Designing a minibinder against a Nocardioides 2'-5' RNA ligase family protein

The target was a 2'-5' RNA ligase family protein from Nocardioides: MAVVTRMHSIELLPDAAGHDLVRADWTALTDAGLPSLADNTNASNAPHVTVVGAPSITAEHERLAVDLVAPMLPLTARVSGLGVLEGKRGRRALARLVEAPDPFVEAVLRLREAVGDRRYGGWLPHLSASLRLRPEQLGPALDALPDLEDATVTFTVLRRWDPEAGETRDLWSAPAR

The starting design was a minibinder of 73 residues: MESWELVSVEVVRNRRTGKERFVPVFRRVEVDDPDDVFDAQRALRELRRYYRDGRPPPTTLEEAAELLRRLRR

Predicted complex (target, then binder):
């Protein structure tokens, strides 16, 4: 039996401006002596929003993701502010929350159900800055990050993450502007 | 199936700027009935409107509880 199941995923990646916005958050936290996603030096580490995750994702699932999601890219969405996602063992993730249009959310939920993502019952799109803050670190982390509650981010790439191969693969890229 | 629940909305004052902001706190939760799935996007839109309307942060436990109930719906 698998004690740790590696999670395959399909992700949305921002354009250059959105990438830089999120990377600035990572840098600000690191400069403040706090954990951030910059701590992950893997070449595949990039700002992203997870669309769907499961213990396996098949080629049919990838085709469905392209059919359902790619027609809506590029997608410009509001960043609605900072939020905390409570994890196991009291750890807290800090992320910028993404306000996605209802038709896009419906497409993602349909994909999540078809893939069998256990988390089908809701999608809270977010751009993580840190995954492992202790409660006492939250105040300093919020002090380090600028207020961007009305900013927008444009998503342009649908990307497959394969943790067993350690590889990413673009499933669809919107034309450059 | 798993969904999200809005656990709280914390009021956090930025020590550099003095600005207060509402920081929603979410947790994953097991949901058996699709009708009980939390509508996170509606909650985010409501919270954004609360800020943009210039409303003061909640100052009593009753006010905070009411905001949380609205955001959870």
């Amino acid at each position: 039996m698998a004690v740790v199941t590696r999670m395959h995923s399909i992700e949305l990646l921002p354009d250059a401006a959105g990438h830089d916005l999120v990377r600035a958050d990572w840098t600000a936290l690191t400069d403040a002596g706090l954990p951030s996603l910059a701590d992950n030096t893997n070449a595949s580490n990039a700002p992203h929003v997870t669309v769907v995750g499961a213990p396996s994702i098949t080629a049919e699932h990838e085709r469905l993701a392209v059919d359902l999601v790619a027609p809506m890219l590029p997608l410009t969405a509001r960043v609605s502010g900072l939020g905390v996602l409570e994890g196991k063992r009291g750890r807290r993730a800090l992320a910028r929350l993404v306000e996605a249009p209802d038709p896009f959310v419906e497409a993602v939920l349909r994909l999540r159900e078809a893939v069998g993502d256990r988390r089908y019952g809701g999608w809270l799109p977010h751009l993580s800055a840190s995954l492992r803050l202790r409660p006492e670190q939250l105040g300093p982390a919020l002090d380090a990050l600028p207020d961007l509650e009305d900013a927008t981010v444009t998503f342009t790439v649908l990307r497959r993450w394969d943790p067993e191969a350690g590889e990413t693969r673009d499933l669809w890229s919107a034309p450059a502007r | 199936m798993e969904s999200w629940e809005l656990v709280s909305v914390e009021v956090v004052r930025n020590r550099r700027t003095g600005k207060e902001r509402f920081v929603p706190v979410f947790r994953r939760v097991e949901v058996d009935d699709p009708d009980d799935v939390f509508d996170a996007q509606r909650a985010l839109r409501e919270l954004r409107r609360y800020y943009r309307d210039g409303r003061p942060p909640p100052t009593t436990l009753e006010e905070a509880a009411e905001l949380l109930r609205r955001l959870r719906r």

The site centred on a target strand running through G83, V84, L85 and E86, with which the binder's second strand paired backbone to backbone. The binder's first strand reached the target loop around R118 and G121 at one end, and the target helix bearing L142 and D143 at the other. Its first helix lay across target L97, E99 and L124. None of these binders was made or tested, so all structures and binding effects here are predictions.

1. The first trial combined A40P and L61P. Binder A40, in the first helix, rested on target L124, while L61, in the second helix, had no lasting contact with the target. The pair came out ahead of the starting design in the prediction and became the running best. P40 still rested on L124, P61 stayed out of the interface, and binder Q41 gained contact with target A100. Proline may have steadied the beginning of the first helix, but neither replacement was tried alone.

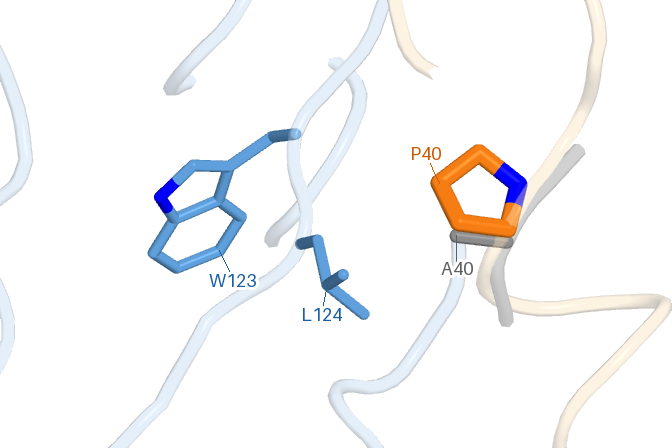
A40P beside target W123 and L124, with the old side chain gray, the new one orange and the target's residues blue. Dashes in these pictures mark polar contacts in a single prediction; the discussion ignores those that don't recur across predictions.

2. Next came R28E, in the second strand, where the binder's arginine lay against target R119, positive charge beside positive charge. Predicted affinity fell, and the replacement was dropped. E28 made a backbone hydrogen bond with target E86 and touched target Y120, but binder S3 lost its hydrogen bond to target G121, and Q41 its contact with target A100. Perhaps these shifts cost more than relieving the repulsion gained.

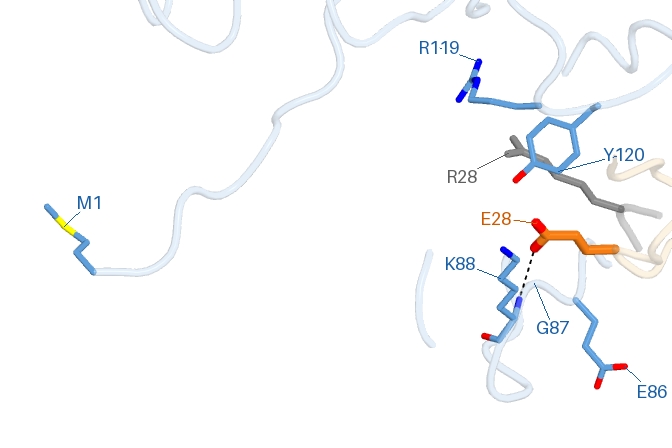
R28E with target E86, K88, R119 and Y120.

3. F26E changed a second-strand residue whose backbone paired with target V84 and E86 and whose ring sat on target L85 and L124. This variant was predicted to bind far worse and was discarded. It could not be placed reliably on the target, so there were no new contacts to examine. A likely reason is that a charged carboxylate, costly to remove from water, was a poor partner for the leucines.

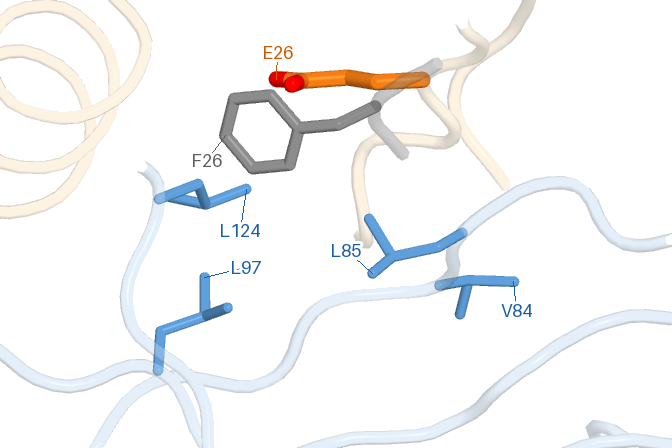
F26E with target V84, L85, L97 and L124.

4. R28E returned, now with Y51R and L68Q. Binder R28 lay against target R119, whereas Y51 in the first helix and L68 in the second had no consistent target partner. The combination was superior by the score, and all three replacements entered the running best. R51 formed a salt bridge with target E149, binder R15 formed another with target D143, E28 only grazed R119, and Q68 remained off the interface. Since R28E alone had been unfavorable, the arginine reaching an acidic target loop is a plausible explanation, though it was not isolated.

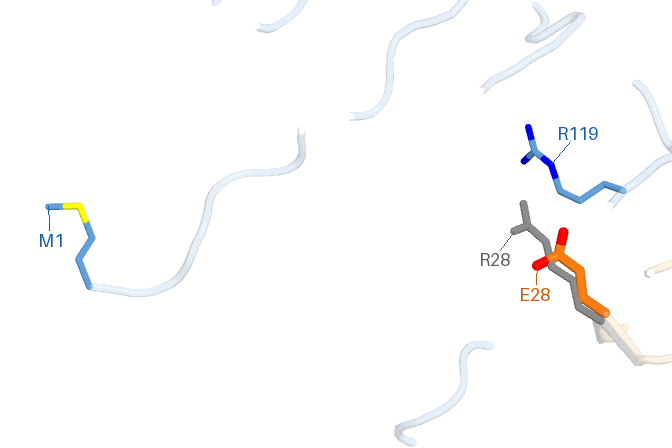
R28E with target M1 and R119.

5. This trial made S3Q, R16K and R48N. Binder S3 hydrogen-bonded to the target backbone at G121 and G122, R16 did so at D143, and R48 formed a salt bridge with target E99 while lying close to target R78. The set was expected to hurt and was not kept. Q3 and K16 retained only faint contacts, N48 offered E99 a neutral hydrogen bond, and binder E30 lost its salt bridge with target R118. Any of these polar losses could have contributed.

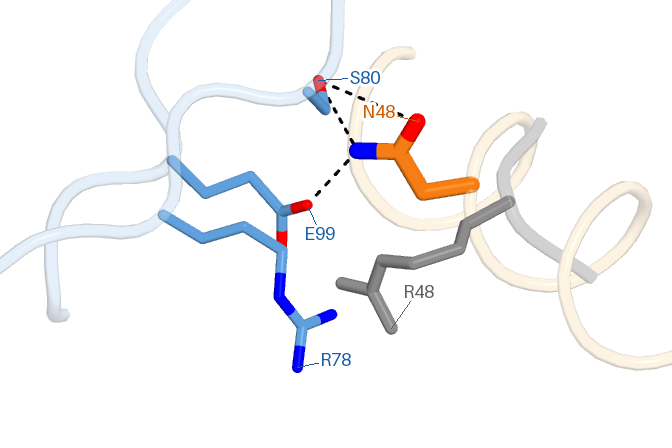
R48N with target R78, S80 and E99.

6. P24F, Q41S and L44Q came together. Binder P24, in the second strand, sat over target G83 and paired with V84. In the first helix, Q41 hydrogen-bonded to the backbone of target V98 and A100, and L44 leaned on target L97, E99 and L124. Predicted affinity fell sharply, leaving the running best in place. F24 paired with target L82 as well as V84 and reached L97, S41 lost the glutamine's hydrogen bonds, and Q44 bonded to V98 but left the leucines. Serine was probably too short and glutamine too polar, although losing the proline could also explain the result.

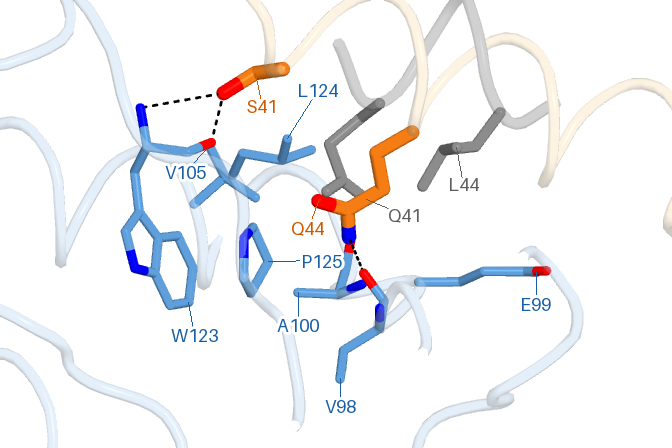
L44Q and Q41S with target V98, E99, A100, V105 and L124.

7. The next replacements were E10D, V23L and L44I. Binder E10, in the first strand, grazed target R92; V23, in the second, lay on target G83 and L142; and L44 touched target L97, E99 and L124. The prediction was about level, so the running best stayed. D10 had no regular partner, L23 added target L82 and V84, and I44 kept L97 and E99 without L124. Similar aliphatic side chains seemed tolerated, though gains and losses may have cancelled.

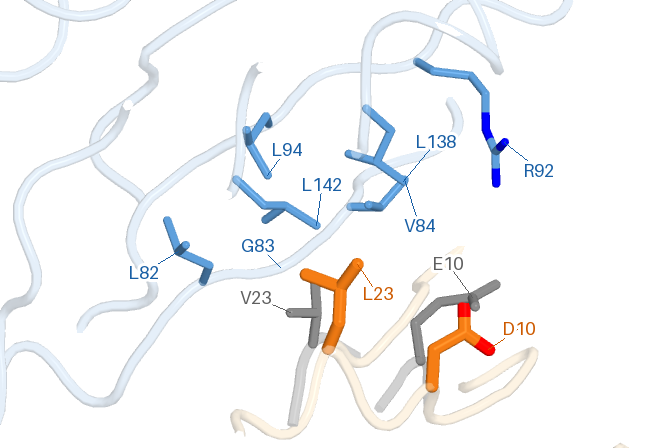
V23L and E10D with target L82, G83, V84, R92 and L142.

8. V23W put tryptophan in place of that same valine over target G83 and L142. It came out behind in the prediction and was set aside. W23 touched target L94 and L142 but left G83, while binder R16 and R21 lost hydrogen bonds to the target backbone at D143, L142 and L145. The large ring may have pushed this end of the binder away from the target helix.

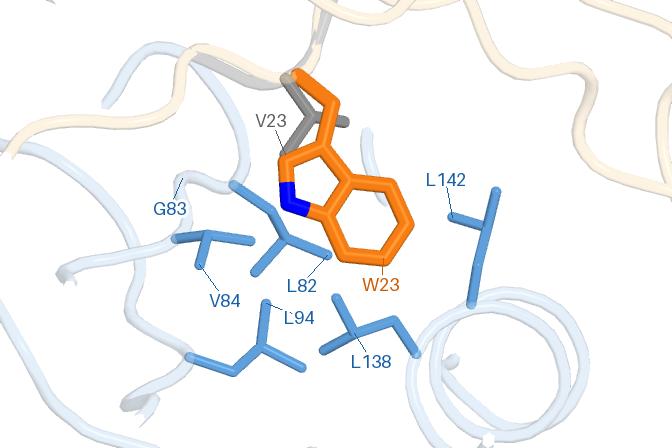
V23W with target G83, L94 and L142.

9. P24E and L44F revisited the binder proline over target G83 and the binder leucine against target L97, E99 and L124. The pair was far inferior by the score and went no further. E24 paired with target L82 and V84 and touched L97, much as F24 had, and F44 met L97, V98 and E99 but not L124. Contacts at the binder's N-terminus also shifted. Altered strand pairing or crowding by the ring might have moved the binder on the site.

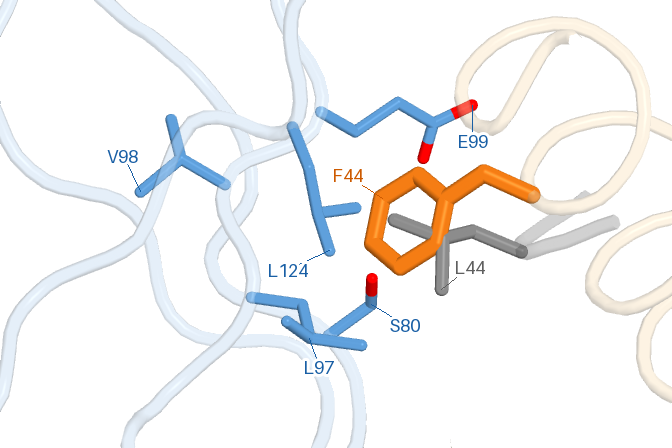
L44F with target L97, V98, E99 and L124.

10. R13E reversed the charge of a first-strand residue that only brushed target D143. Predicted affinity was essentially unchanged, and the running best kept its arginine. E13 made no persistent contact, suggesting that this position was too peripheral for its charge to matter much.

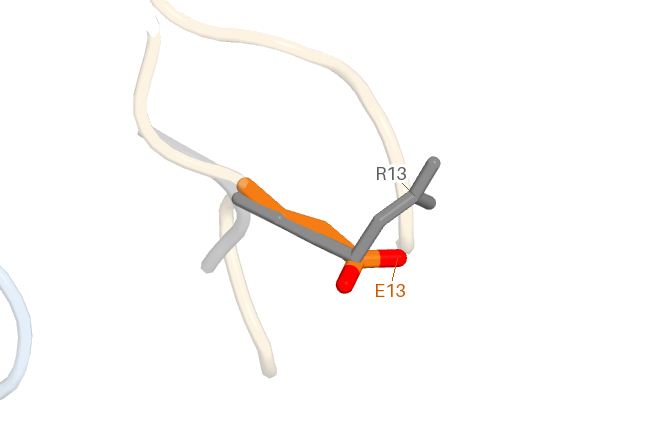
R13E, with no target residue near enough to be drawn.

11. R21M, V25A and F26L all lay in the second strand. Binder R21 hydrogen-bonded to the backbone of target L142 and L145, V25 rested on target V84 and E86, and the F26 ring now covered target L97 and L124. Together they were expected to hurt greatly, and none was kept. M21 traded the hydrogen bonds for contact with target L82, A25 scarcely reached its neighbours, and L26 preserved the strand pairing while touching L85 and L124. Backbone pairing apparently was not enough without the side chains around it, but their separate roles could not be distinguished.

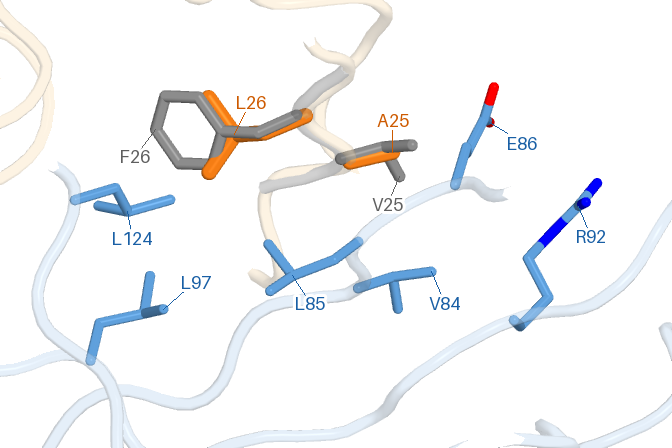
F26L and V25A with target V84, L85, E86, L97 and L124.

12. R16P and K19E altered the loop between the binder's strands and the beginning of the second strand. R16 hydrogen-bonded to the backbone of target D143, and K19 formed salt bridges with target D147 and E149. The variant was predicted to bind about as well as the running best, which it did not displace. P16 skimmed target P146, E19 sat near the like-charged E149, and binder R21 lost its hydrogen bonds to the target backbone. The contacts did not explain why these losses cost so little.

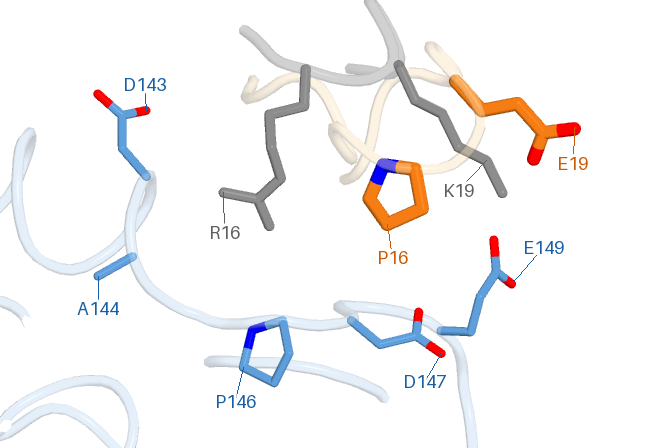
K19E and R16P with target D143, P146, D147 and E149.

13. K19E was then paired with R13K, changing the lysine that bridged to target D147 and E149 and the arginine that brushed target D143. The result was roughly even by the score, and neither was carried forward. Neither new side chain held a stable target contact. The K19 salt bridges were probably worth little, as is common for ion pairs exposed to water.

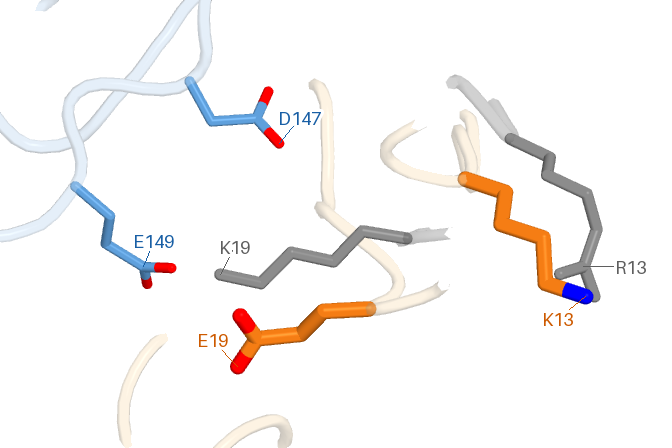
K19E and R13K with target D147 and E149.

14. F22R changed a second-strand phenylalanine that made only glancing contact with target L82. Predicted affinity rose, and this design became the running best. R22 likewise hardly met L82, but binder N14 gained a hydrogen bond to target D143 and V23 gained contact with target V84, while R16 let go of target D143 and K19 of target E149. The direct contacts did not explain the gain, though added positive charge may have suited this acidic part of the target.

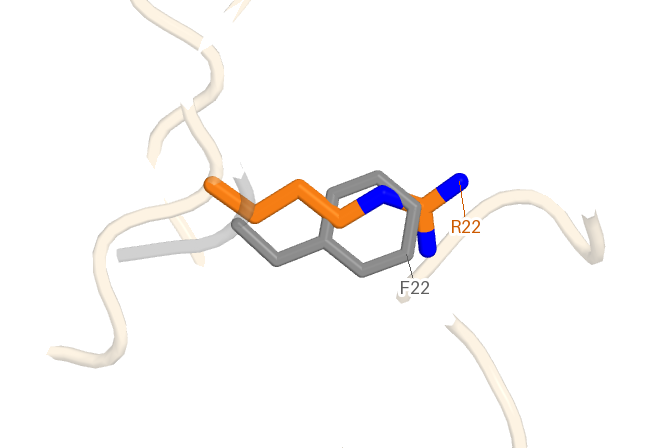
F22R, with no target residue near enough to be drawn.

15. P24F was combined with E28Q. Binder P24 still sat over target G83 and paired with V84, while E28 lightly touched target E86 and R119. The variant came out far behind in the prediction and was dropped. F24 again paired with target L82 and V84 and shifted from G83 to L97, and Q28 made a backbone hydrogen bond with E86. Every trial that removed P24 had fared much worse, which suggested that its compact, rigid ring suited the surface over the glycine, although it was never replaced alone.

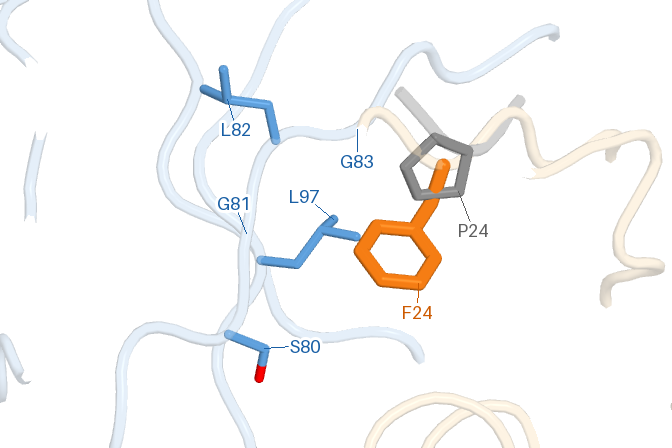
P24F with target L82, G83 and L97.

The overall best design came from trial 14, carried F22R, R28E, A40P, Y51R, L61P and L68Q, and was predicted to bind far better than the start, with a confidently modelled interface: MESWELVSVEVVRNRRTGKERRVPVFREVEVDDPDDVFDPQRALRELRRYRRDGRPPPTTPEEAAELQRRLRR

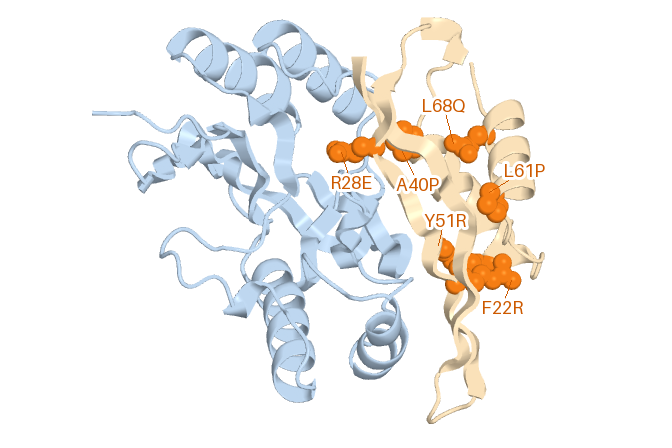
The whole final complex, with the target pale blue, the binder pale orange and the side chains that differ from the start as orange spheres.

For this target, the predictions favored a binder strand paired with target V84 and E86, carrying a modest aliphatic side chain at 23, proline at 24, valine at 25 and phenylalanine at 26 against the target's leucines. In the binder's first helix they favored proline at 40, glutamine at 41 to reach the target backbone, leucine or isoleucine at 44, and arginines at 48 and 51 facing target E99 and E149. Binder S3 and R21 supplied hydrogen bonds to the target backbone on either flank, and arginine was preferred to phenylalanine at 22. Most of these preferences came from grouped replacements, so those at 22, 23 and 26 were the clearest. Charge at binder positions 13 and 19 mattered little. The predictions argued against glutamate at 26, tryptophan at 23, R28E on its own and, very probably, giving up the proline at 24, even for additional backbone hydrogen bonding.